The starting design is an antibody Fv, modelled against the putative HNH nuclease YajD from Bacillota. Nothing here was measured: structures and binding outcomes alike are computational predictions.

Target sequence: MNKKLYNYIITGDVDKFYNDRIWRKKRRYIIERDNKECQKCKRKGGYSKATCVHHKKHLKEYPLLALDDDNLESLCDTCHNEEHPEKLIKNTKEKFTTEERWE

Starting design: VH: EVQLQQSGTVLARPGTSVKMSCKASGYDIKIFAMHWVKQRPGQGLEWIGSIVIKIDLINYKQKFKGKAKLTAVTSASTAYMEVNSLTNEDSAVYYCTRFYASGTFYYWGQGTLVTVSA VL: DIQMTQTTSSLSASLGDRVTIGCRASQDIKKRLNWYQQKPDGAVRLLIYYADKLHSGVPSRFSGSGSGTHFSLTISNLEQEDIGTYFCHQSRSTLYTFGSGTKLEIK

Modelled complex:
Amino acid sequence: MNKKLYNYIITGDVDKFYNDRIWRKKRRYIIERDNKECQKCKRKGGYSKATCVHHKKHLKEYPLLALDDDNLESLCDTCHNEEHPEKLIKNTKEKFTTEERWE
Amino acid sequence: EVQLQQSGTVLARPGTSVKMSCKASGYDIKIFAMHWVKQRPGQGLEWIGSIVIKIDLINYKQKFKGKAKLTAVTSASTAYMEVNSLTNEDSAVYYCTRFYASGTFYYWGQGTLVTVSA
Amino acid sequence: DIQMTQTTSSLSASLGDRVTIGCRASQDIKKRLNWYQQKPDGAVRLLIYYADKLHSGVPSRFSGSGSGTHFSLTISNLEQEDIGTYFCHQSRSTLYTFGSGTKLEIK
Repeated sequence: MNKKLYNYIITGDVDKFYNDRIWRKKRRYIIERDNKECQKCKRKGGYSKATCVHHKKHLKEYPLLALDDDNLESLCDTCHNEEHPEKLIKNTKEKFTTEERWE
Repeated sequence: EVQLQQSGTVLARPGTSVKMSCKASGYDIKIFAMHWVKQRPGQGLEWIGSIVIKIDLINYKQKFKGKAKLTAVTSASTAYMEVNSLTNEDSAVYYCTRFYASGTFYYWGQGTLVTVSA
Repeated sequence: DIQMTQTTSSLSASLGDRVTIGCRASQDIKKRLNWYQQKPDGAVRLLIYYADKLHSGVPSRFSGSGSGTHFSLTISNLEQEDIGTYFCHQSRSTLYTFGSGTKLEIK
């Protein structure tokens, strides 16, 4: 991880982090490592196609683990939404602390 | 339990240097930034700079470039700050503090008092 | 640099009072504003982060509000242990800056 990505995280520039080429390359690597399947579904004995890569320790608390392979796992949309319940609540009322939850 | 233990009071002469320490316990100093803050007697807090060991990133406020030097020894879980060419303006309490990505300083050392006198 | 202004340098209040400490930023910092307490012995602790979030272990009589350029810290039901100096701190920029502090004394 370079200082540009680190600065994006600590200043809350979440979109710049996720759009950076280094993140996109890491994302592709993790999806291939996980055989393109949701790891949470796999642990439950099921199957779903992976659609995103999730940070186990959140960016806002652990910016220096942002690209660590052991901190990353592939999830489907359903399992990802379970890890980020604030996104579901946003559909029903005002988002209170979006940057805190994603950072 | 996270703790930051700073080195003791320093009495120094003008023109000399001081190197103070901040020993971190309860976490891995490689994965969180360490910041340093200055407070002159009766004054507010002033950010000096930061060291981020995992990515070899050291930042300084412009006025402290060349004046302060931040280092760390990971095996000793200790961060250091050296202040050179001491003057009366350097008489202060110096804090180390652990940065959190939400933009906060969660844990603070107890401070190191540096007194510069002729 | 983003300048942080605390216009009140000191306050004197009685036990049980409600006090409010203000802080202004020279430009929009959204909600990236934190509050710290410095005890008379020099010990510093975080009270409020992200303008209005209470740090773990801080009494609920402390609260923060504001966004953009105007912020406040409110202490309800003032207690003896609340003696100290209160600093605001902006984290919008990586060139962190603090307010000059507001010293709180209790009669």

Numbering runs sequentially along each chain, without an antibody scheme. In CDR-H2, heavy Val52, Ile55 and Leu57 cover a patch formed by target Met1, Lys3, Tyr6 and Leu64, while heavy Lys54 forms a salt bridge with target Asp68. Heavy Phe32 rests on target Tyr62, and CDR-H3 meets target Ile10, Lys60, Glu61 and Pro63. The light chain reaches target Ile10, Thr11 and Glu99. Each mutant is made from, and compared with, the best design so far, called the parent sequence.

## Mutant 1: light Tyr50Thr

Light Tyr50, in CDR-L2, lies against target Glu99 and hydrogen-bonds to it. Per the model, Tyr50Thr probably leaves recognition of the target intact. The smaller threonine makes no lasting contact, which suggests that the tyrosine's contact contributes little. The parent sequence stays.

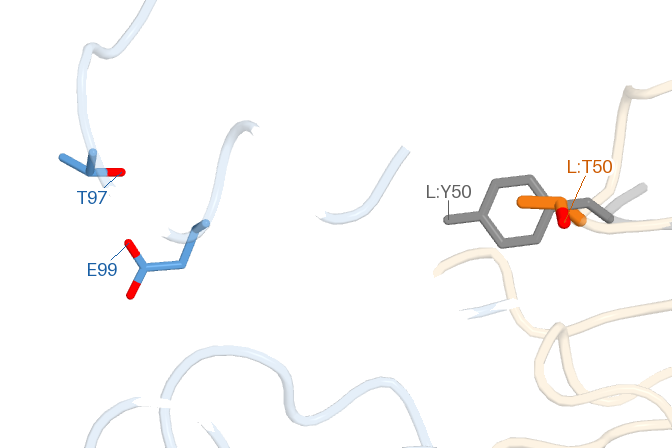
Light Tyr50Thr near target Thr97 and Glu99, with the old side chain gray, the new one orange and target residues blue. Each close-up shows one of several predicted models, with close polar atoms joined by dashes; only those that persist from model to model count as bonds in the text.

## Mutant 2: light Arg32Ser

Light Arg32, in CDR-L1, hydrogen-bonds to the backbone of target Ile10 and leans on target Thr11. The Arg32Ser mutant is predicted to bind less tightly than the parent sequence and is dropped. Serine keeps neither contact, probably because it is too short, and nothing in this design appears to compensate.

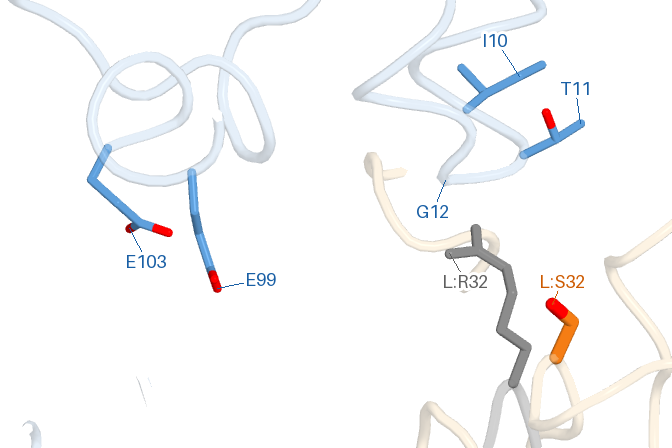
Light Arg32Ser with target Ile10, Thr11 and Gly12.

## Mutant 3: heavy Ile31Leu and Ser102Ile

Heavy Ile31, in CDR-H1, only grazes target Leu64 and Leu65, as heavy Ser102, in CDR-H3, does target Lys60. Introducing Ile31Leu and Ser102Ile increases predicted affinity, and both are carried forward.

Heavy Leu31 now sits against target Leu65, and heavy Ile102 against target Trp102. Burying more nonpolar surface is a plausible reason, though the shares of the two substitutions cannot be separated.

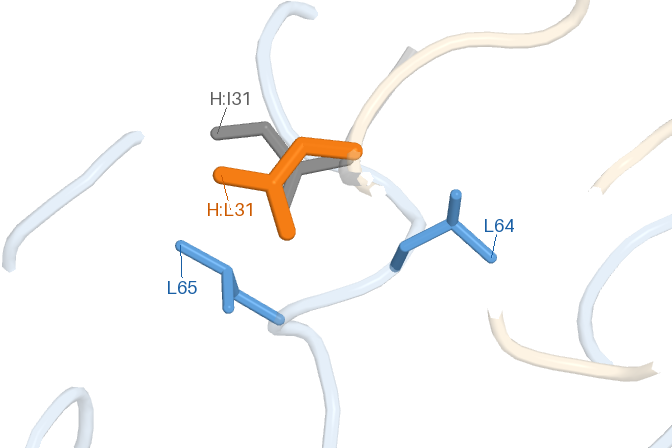
Heavy Ile31Leu beside target Leu64 and Leu65.

## Mutant 4: heavy Phe32Tyr, light Arg32Gln and Tyr50His

Heavy Phe32 rests on target Tyr62, light Arg32 engages target Ile10 and Thr11, and light Tyr50 now lies along target Glu99 and Glu100. The combined change badly hurts predicted binding and is discarded. The model cannot place this mutant reliably, so there are no new contacts to show which substitution is responsible.

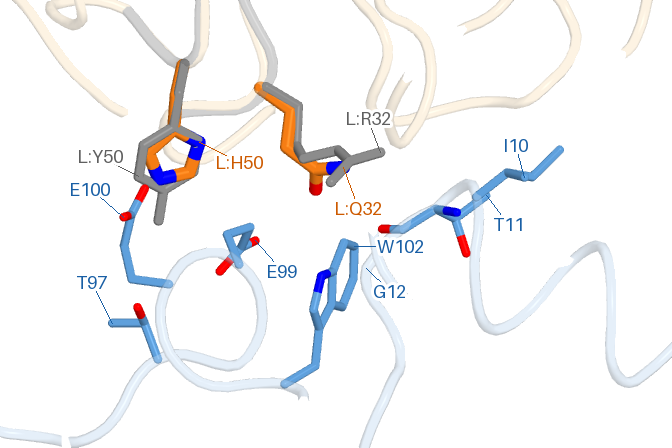
Light Arg32Gln and Tyr50His laid onto the earlier design's pose, near target Ile10, Thr11, Glu99 and Glu100.

## Mutant 5: heavy Phe99Tyr

Heavy Phe99, in CDR-H3, presses its ring against target Ile10. Against the parent sequence, Phe99Tyr likely wins on predicted binding, and it is kept.

Tyrosine retains that contact, adds one with target Pro63 and hydrogen-bonds to the backbone of target Lys60. The added hydroxyl probably supplies a polar anchor at no cost to the ring's packing.

Neighbouring contacts shift too. Heavy Ile102 takes over a backbone hydrogen bond to target Lys60 from heavy Ala101, which in turn replaces heavy Tyr100 against target Glu61. The backbone of heavy Asp56 gains a hydrogen bond to target Lys3.

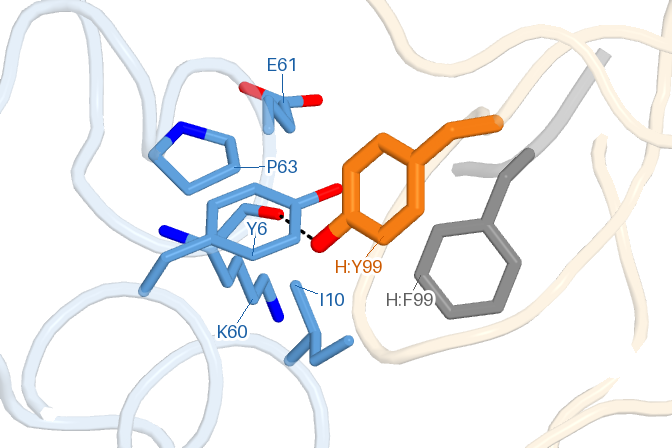
Heavy Phe99Tyr among target Tyr6, Ile10, Lys60, Glu61 and Pro63.

## Mutant 6: heavy Ala101Tyr and Thr104Ser, light Arg32Thr

In CDR-H3, heavy Ala101 touches target Glu61, while heavy Thr104 has no regular partner. Light Arg32 now hydrogen-bonds to the backbone of target Thr11 and Gly12. Computed affinity after these substitutions turns out higher, and all three enter the parent sequence.

Heavy Tyr101 lies against target Lys60, heavy Ser104 stays clear of the target, and light Thr32 just brushes target Thr11. Heavy Ile102 loses its backbone hydrogen bond but settles onto target Thr11 and Gly12. Light Lys30 gains a salt bridge with target Asp13, while light Thr94 leaves target Asn7 and Ile10. The new contacts may explain why the arginine can be spared here, unlike in mutant 2, but no single substitution can take the credit.

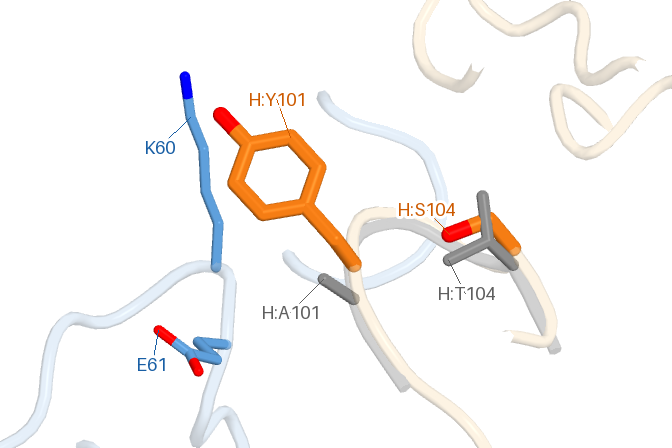
Heavy Ala101Tyr and Thr104Ser with target Lys60 and Glu61.

## Mutant 7: heavy Ile102Thr

Heavy Ile102 fits against target Thr11, Gly12 and Lys60. Per the model, Ile102Thr probably impairs recognition severely, so isoleucine stays.

Threonine holds no stable contact, and the losses spread: heavy Tyr99 lets go of target Lys60 and Pro63, and light Lys30 of target Asp13. Threonine is branched like isoleucine but smaller and polar, so nonpolar bulk here seems to help seat the surrounding interface.

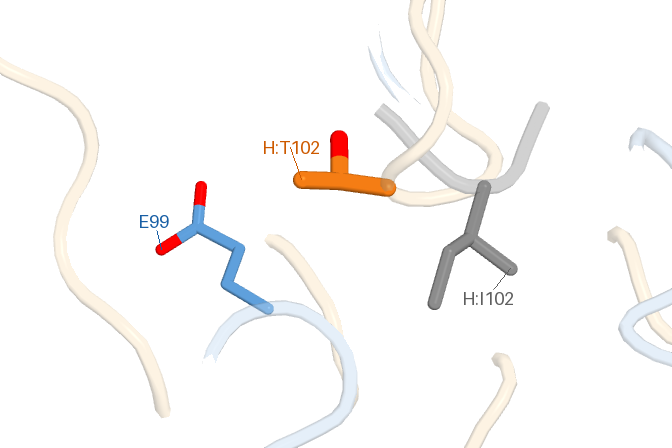
Heavy Ile102Thr with target Glu99, the old binder laid onto the new pose.

## Mutant 8: heavy Tyr101Arg

Heavy Tyr101 rests on target Lys60. The Tyr101Arg mutant is expected to bind about as tightly as the parent sequence, which is retained. Arginine lies against target Glu61 and forms a salt bridge with it, while heavy Ile102 slips off target Thr11 and Gly12. The gain and loss may cancel, or the ion pair may be worth little against competition from water.

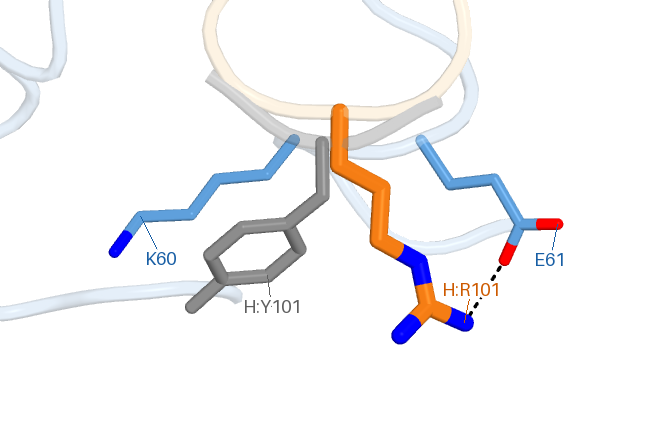
Heavy Tyr101Arg beside target Lys60 and Glu61.

## Mutant 9: heavy Tyr101Asp

The same tyrosine, on target Lys60, now becomes acidic. Introducing Tyr101Asp leaves predicted affinity essentially unchanged, and it is not adopted. Aspartate still touches target Lys60, though its negative charge sits near that of target Glu61. Since either charge is tolerated, neither the ring nor a particular charge seems essential here.

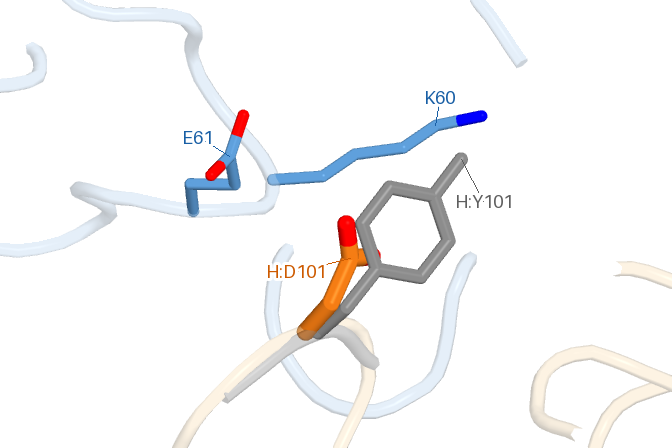
Heavy Tyr101Asp beside target Lys60 and Glu61.

## Mutant 10: heavy Ile55Glu, Tyr100Trp and Tyr101Asp

Heavy Ile55 nestles among target Met1, Lys3, Tyr6 and Leu64. Heavy Tyr100 skims target Lys60 and Glu61, and heavy Tyr101 rests on target Lys60. The triple change greatly hurts modelled binding and is rejected.

No dependable pose emerges. Tyr101Asp was neutral alone, which points toward the other substitutions or the combination. A carboxylate in the largely nonpolar patch around heavy position 55 would plausibly be costly, but the bulkier tryptophan could also contribute.

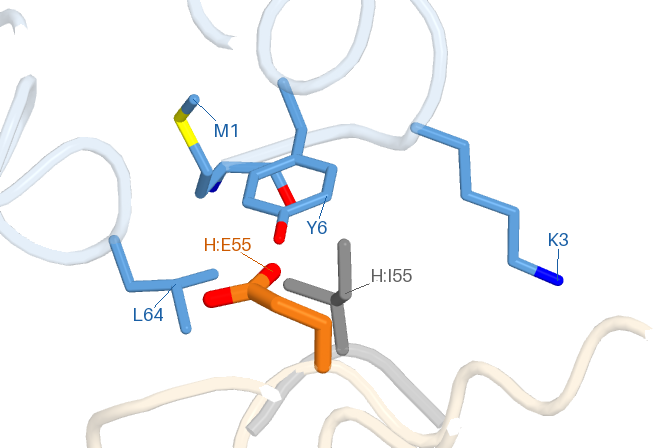
Heavy Ile55Glu laid onto the earlier design's pose, among target Met1, Lys3, Tyr6 and Leu64.

## Mutant 11: heavy Leu31Ile and Ile102Pro

Heavy Leu31 by now only grazes target Leu64 and Leu65, while heavy Ile102 meets target Thr11, Gly12 and Lys60. Against the parent sequence, this pair likely loses on predicted binding, and it is set aside.

The restored heavy Ile31 contacts target Leu65, and light Thr94 regains target Asn7, but heavy Pro102 keeps only target Lys60. Proline constrains the backbone and lacks isoleucine's reach, making it the likelier cause, although it is not tested alone.

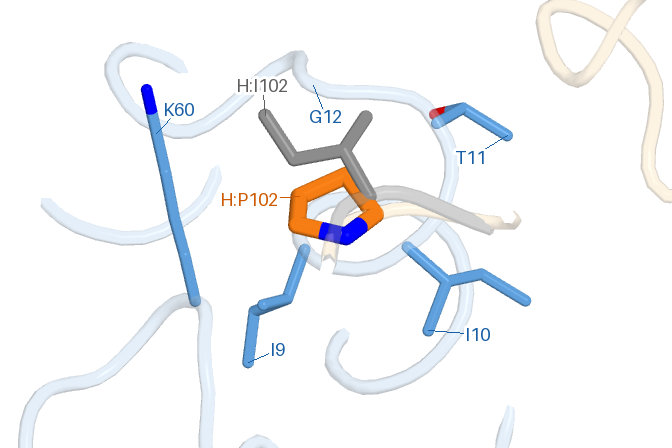
Heavy Ile102Pro with target Ile9, Ile10, Thr11, Gly12 and Lys60.

## Mutant 12: heavy Tyr100Phe

Heavy Tyr100 makes only glancing contact with target Lys60 and Glu61. Predicted affinity following Tyr100Phe turns out about the same, and the parent sequence stands. Phenylalanine skims the same residues. A hydroxyl thus appears dispensable here, in contrast to heavy position 99, where tyrosine finds a backbone partner.

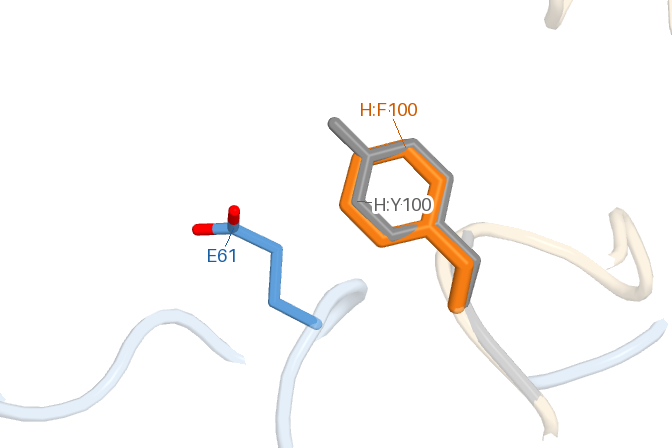
Heavy Tyr100Phe near target Glu61.

## Mutant 13: heavy Ala33Val, Lys54Met and Tyr99Arg

Heavy Ala33, in CDR-H1, lightly touches target Tyr6. Heavy Lys54 lies on target Leu64, hydrogen-bonds to its backbone and pairs with target Asp68. Heavy Tyr99 links target Ile10, Lys60 and Pro63. Per the model, these substitutions probably impair recognition greatly, and none is kept.

The pose is too uncertain to interpret. Methionine cannot form a salt bridge, and arginine would put charge where a ring met nonpolar side chains, but blame cannot be divided among the three.

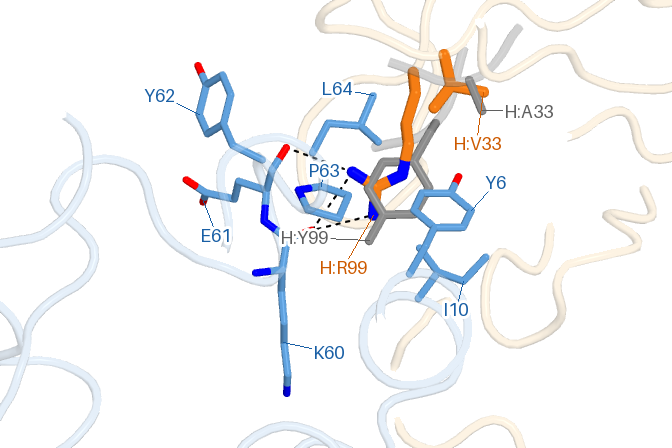
Heavy Tyr99Arg and Ala33Val with target Tyr6, Ile10, Lys60 and Pro63.

## Mutant 14: heavy Ala33Val and Tyr101Thr, light Ser91Asn

Heavy Ala33 brushes target Tyr6, heavy Tyr101 rests on target Lys60, and light Ser91, in CDR-L3, just reaches target Ile10 and Thr11. The combined change sharply hurts predicted binding and is dropped.

Heavy Val33 presses on target Tyr6, light Asn91 hydrogen-bonds to the backbone of target Ile10, and heavy Thr101 only skims target Lys60 and Glu61. Despite some added contacts, CDR-H2 loosens: heavy Val52 loses target Tyr6, heavy Lys54 its hydrogen bond to target Leu64, and heavy Ile55 its contact with target Met1. Light Lys30 also nears the like charge of target Lys16. Larger side chains at close-fitting sites may push the binder out of register, though none is tested separately.

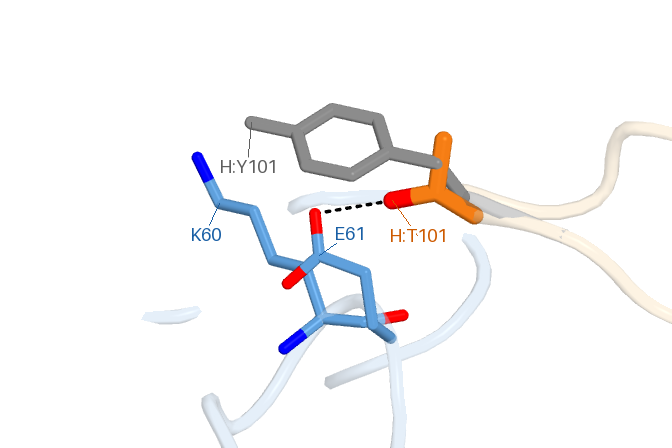
Heavy Tyr101Thr beside target Lys60 and Glu61.

## Mutant 15: heavy Tyr99Met and Ile102Val

Heavy Tyr99 holds target Ile10, Pro63 and the Lys60 backbone, and heavy Ile102 covers target Thr11, Gly12 and Lys60. Introducing Tyr99Met and Ile102Val decreases predicted affinity, so the parent sequence remains.

Heavy Met99 finds no lasting partner, and light Lys30 loses its salt bridge. Heavy Val102 contacts target Ile10, Lys60, Pro63 and Trp102, with a backbone hydrogen bond to that lysine. Heavy Tyr100 also hydrogen-bonds to target Glu61, and light Thr94 touches target Ile10. Losing the tyrosine anchor plausibly outweighs these gains, although valine's own effect is unknown.

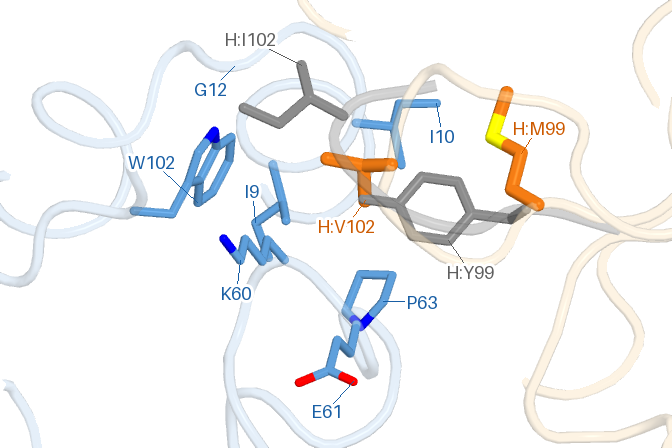
Heavy Ile102Val and Tyr99Met with target Ile10, Lys60, Pro63 and Trp102.

## The final design and what the target favors

The best design overall is mutant 6, which carries heavy Ile31Leu, Phe99Tyr, Ala101Tyr, Ser102Ile and Thr104Ser, plus light Arg32Thr. It is predicted to bind far better than the starting design, and its interface is modelled with confidence.

Final design: VH: EVQLQQSGTVLARPGTSVKMSCKASGYDIKLFAMHWVKQRPGQGLEWIGSIVIKIDLINYKQKFKGKAKLTAVTSASTAYMEVNSLTNEDSAVYYCTRYYYIGSFYYWGQGTLVTVSA VL: DIQMTQTTSSLSASLGDRVTIGCRASQDIKKTLNWYQQKPDGAVRLLIYYADKLHSGVPSRFSGSGSGTHFSLTISNLEQEDIGTYFCHQSRSTLYTFGSGTKLEIK

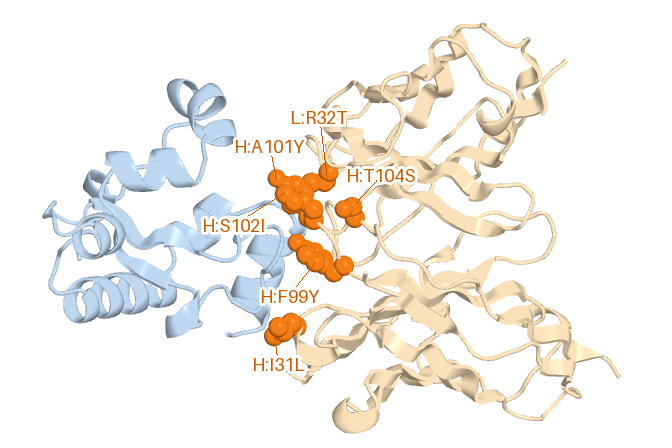
The whole final complex, with the target pale blue, the binder pale orange and the side chains that differ from the start as orange spheres.

The predictions favor a CDR-H3 that spans target Ile10 to Gly12 and target Lys60 to Pro63. The clearest preferences are tyrosine at heavy 99, offering both a ring and a hydrogen bond, and nonpolar isoleucine at heavy 102. Next to it, heavy Gly103 forms a backbone hydrogen bond with target Ile10.

Around this core, the favored design keeps nonpolar heavy Val52, Ile55 and Leu57 on the patch around target Tyr6 and Leu64, and aromatic heavy Phe32 on target Tyr62. Positive side chains meet the target's acids: heavy Lys54 pairs with target Asp68, and light Lys30 and Arg92 with target Asp13. These preferences are less certain, since they rest on modelled contacts and, in some cases, combined substitutions.

Light 50 and heavy 100 and 101 tolerate the single substitutions tried. The predictions argue against a small polar residue at heavy 102, and against shortening light Arg32 without compensating contacts. More tentatively, they disfavor proline at heavy 102, charge at heavy 55, loss of the ring at heavy 99, and extra bulk at heavy 33 or light 91.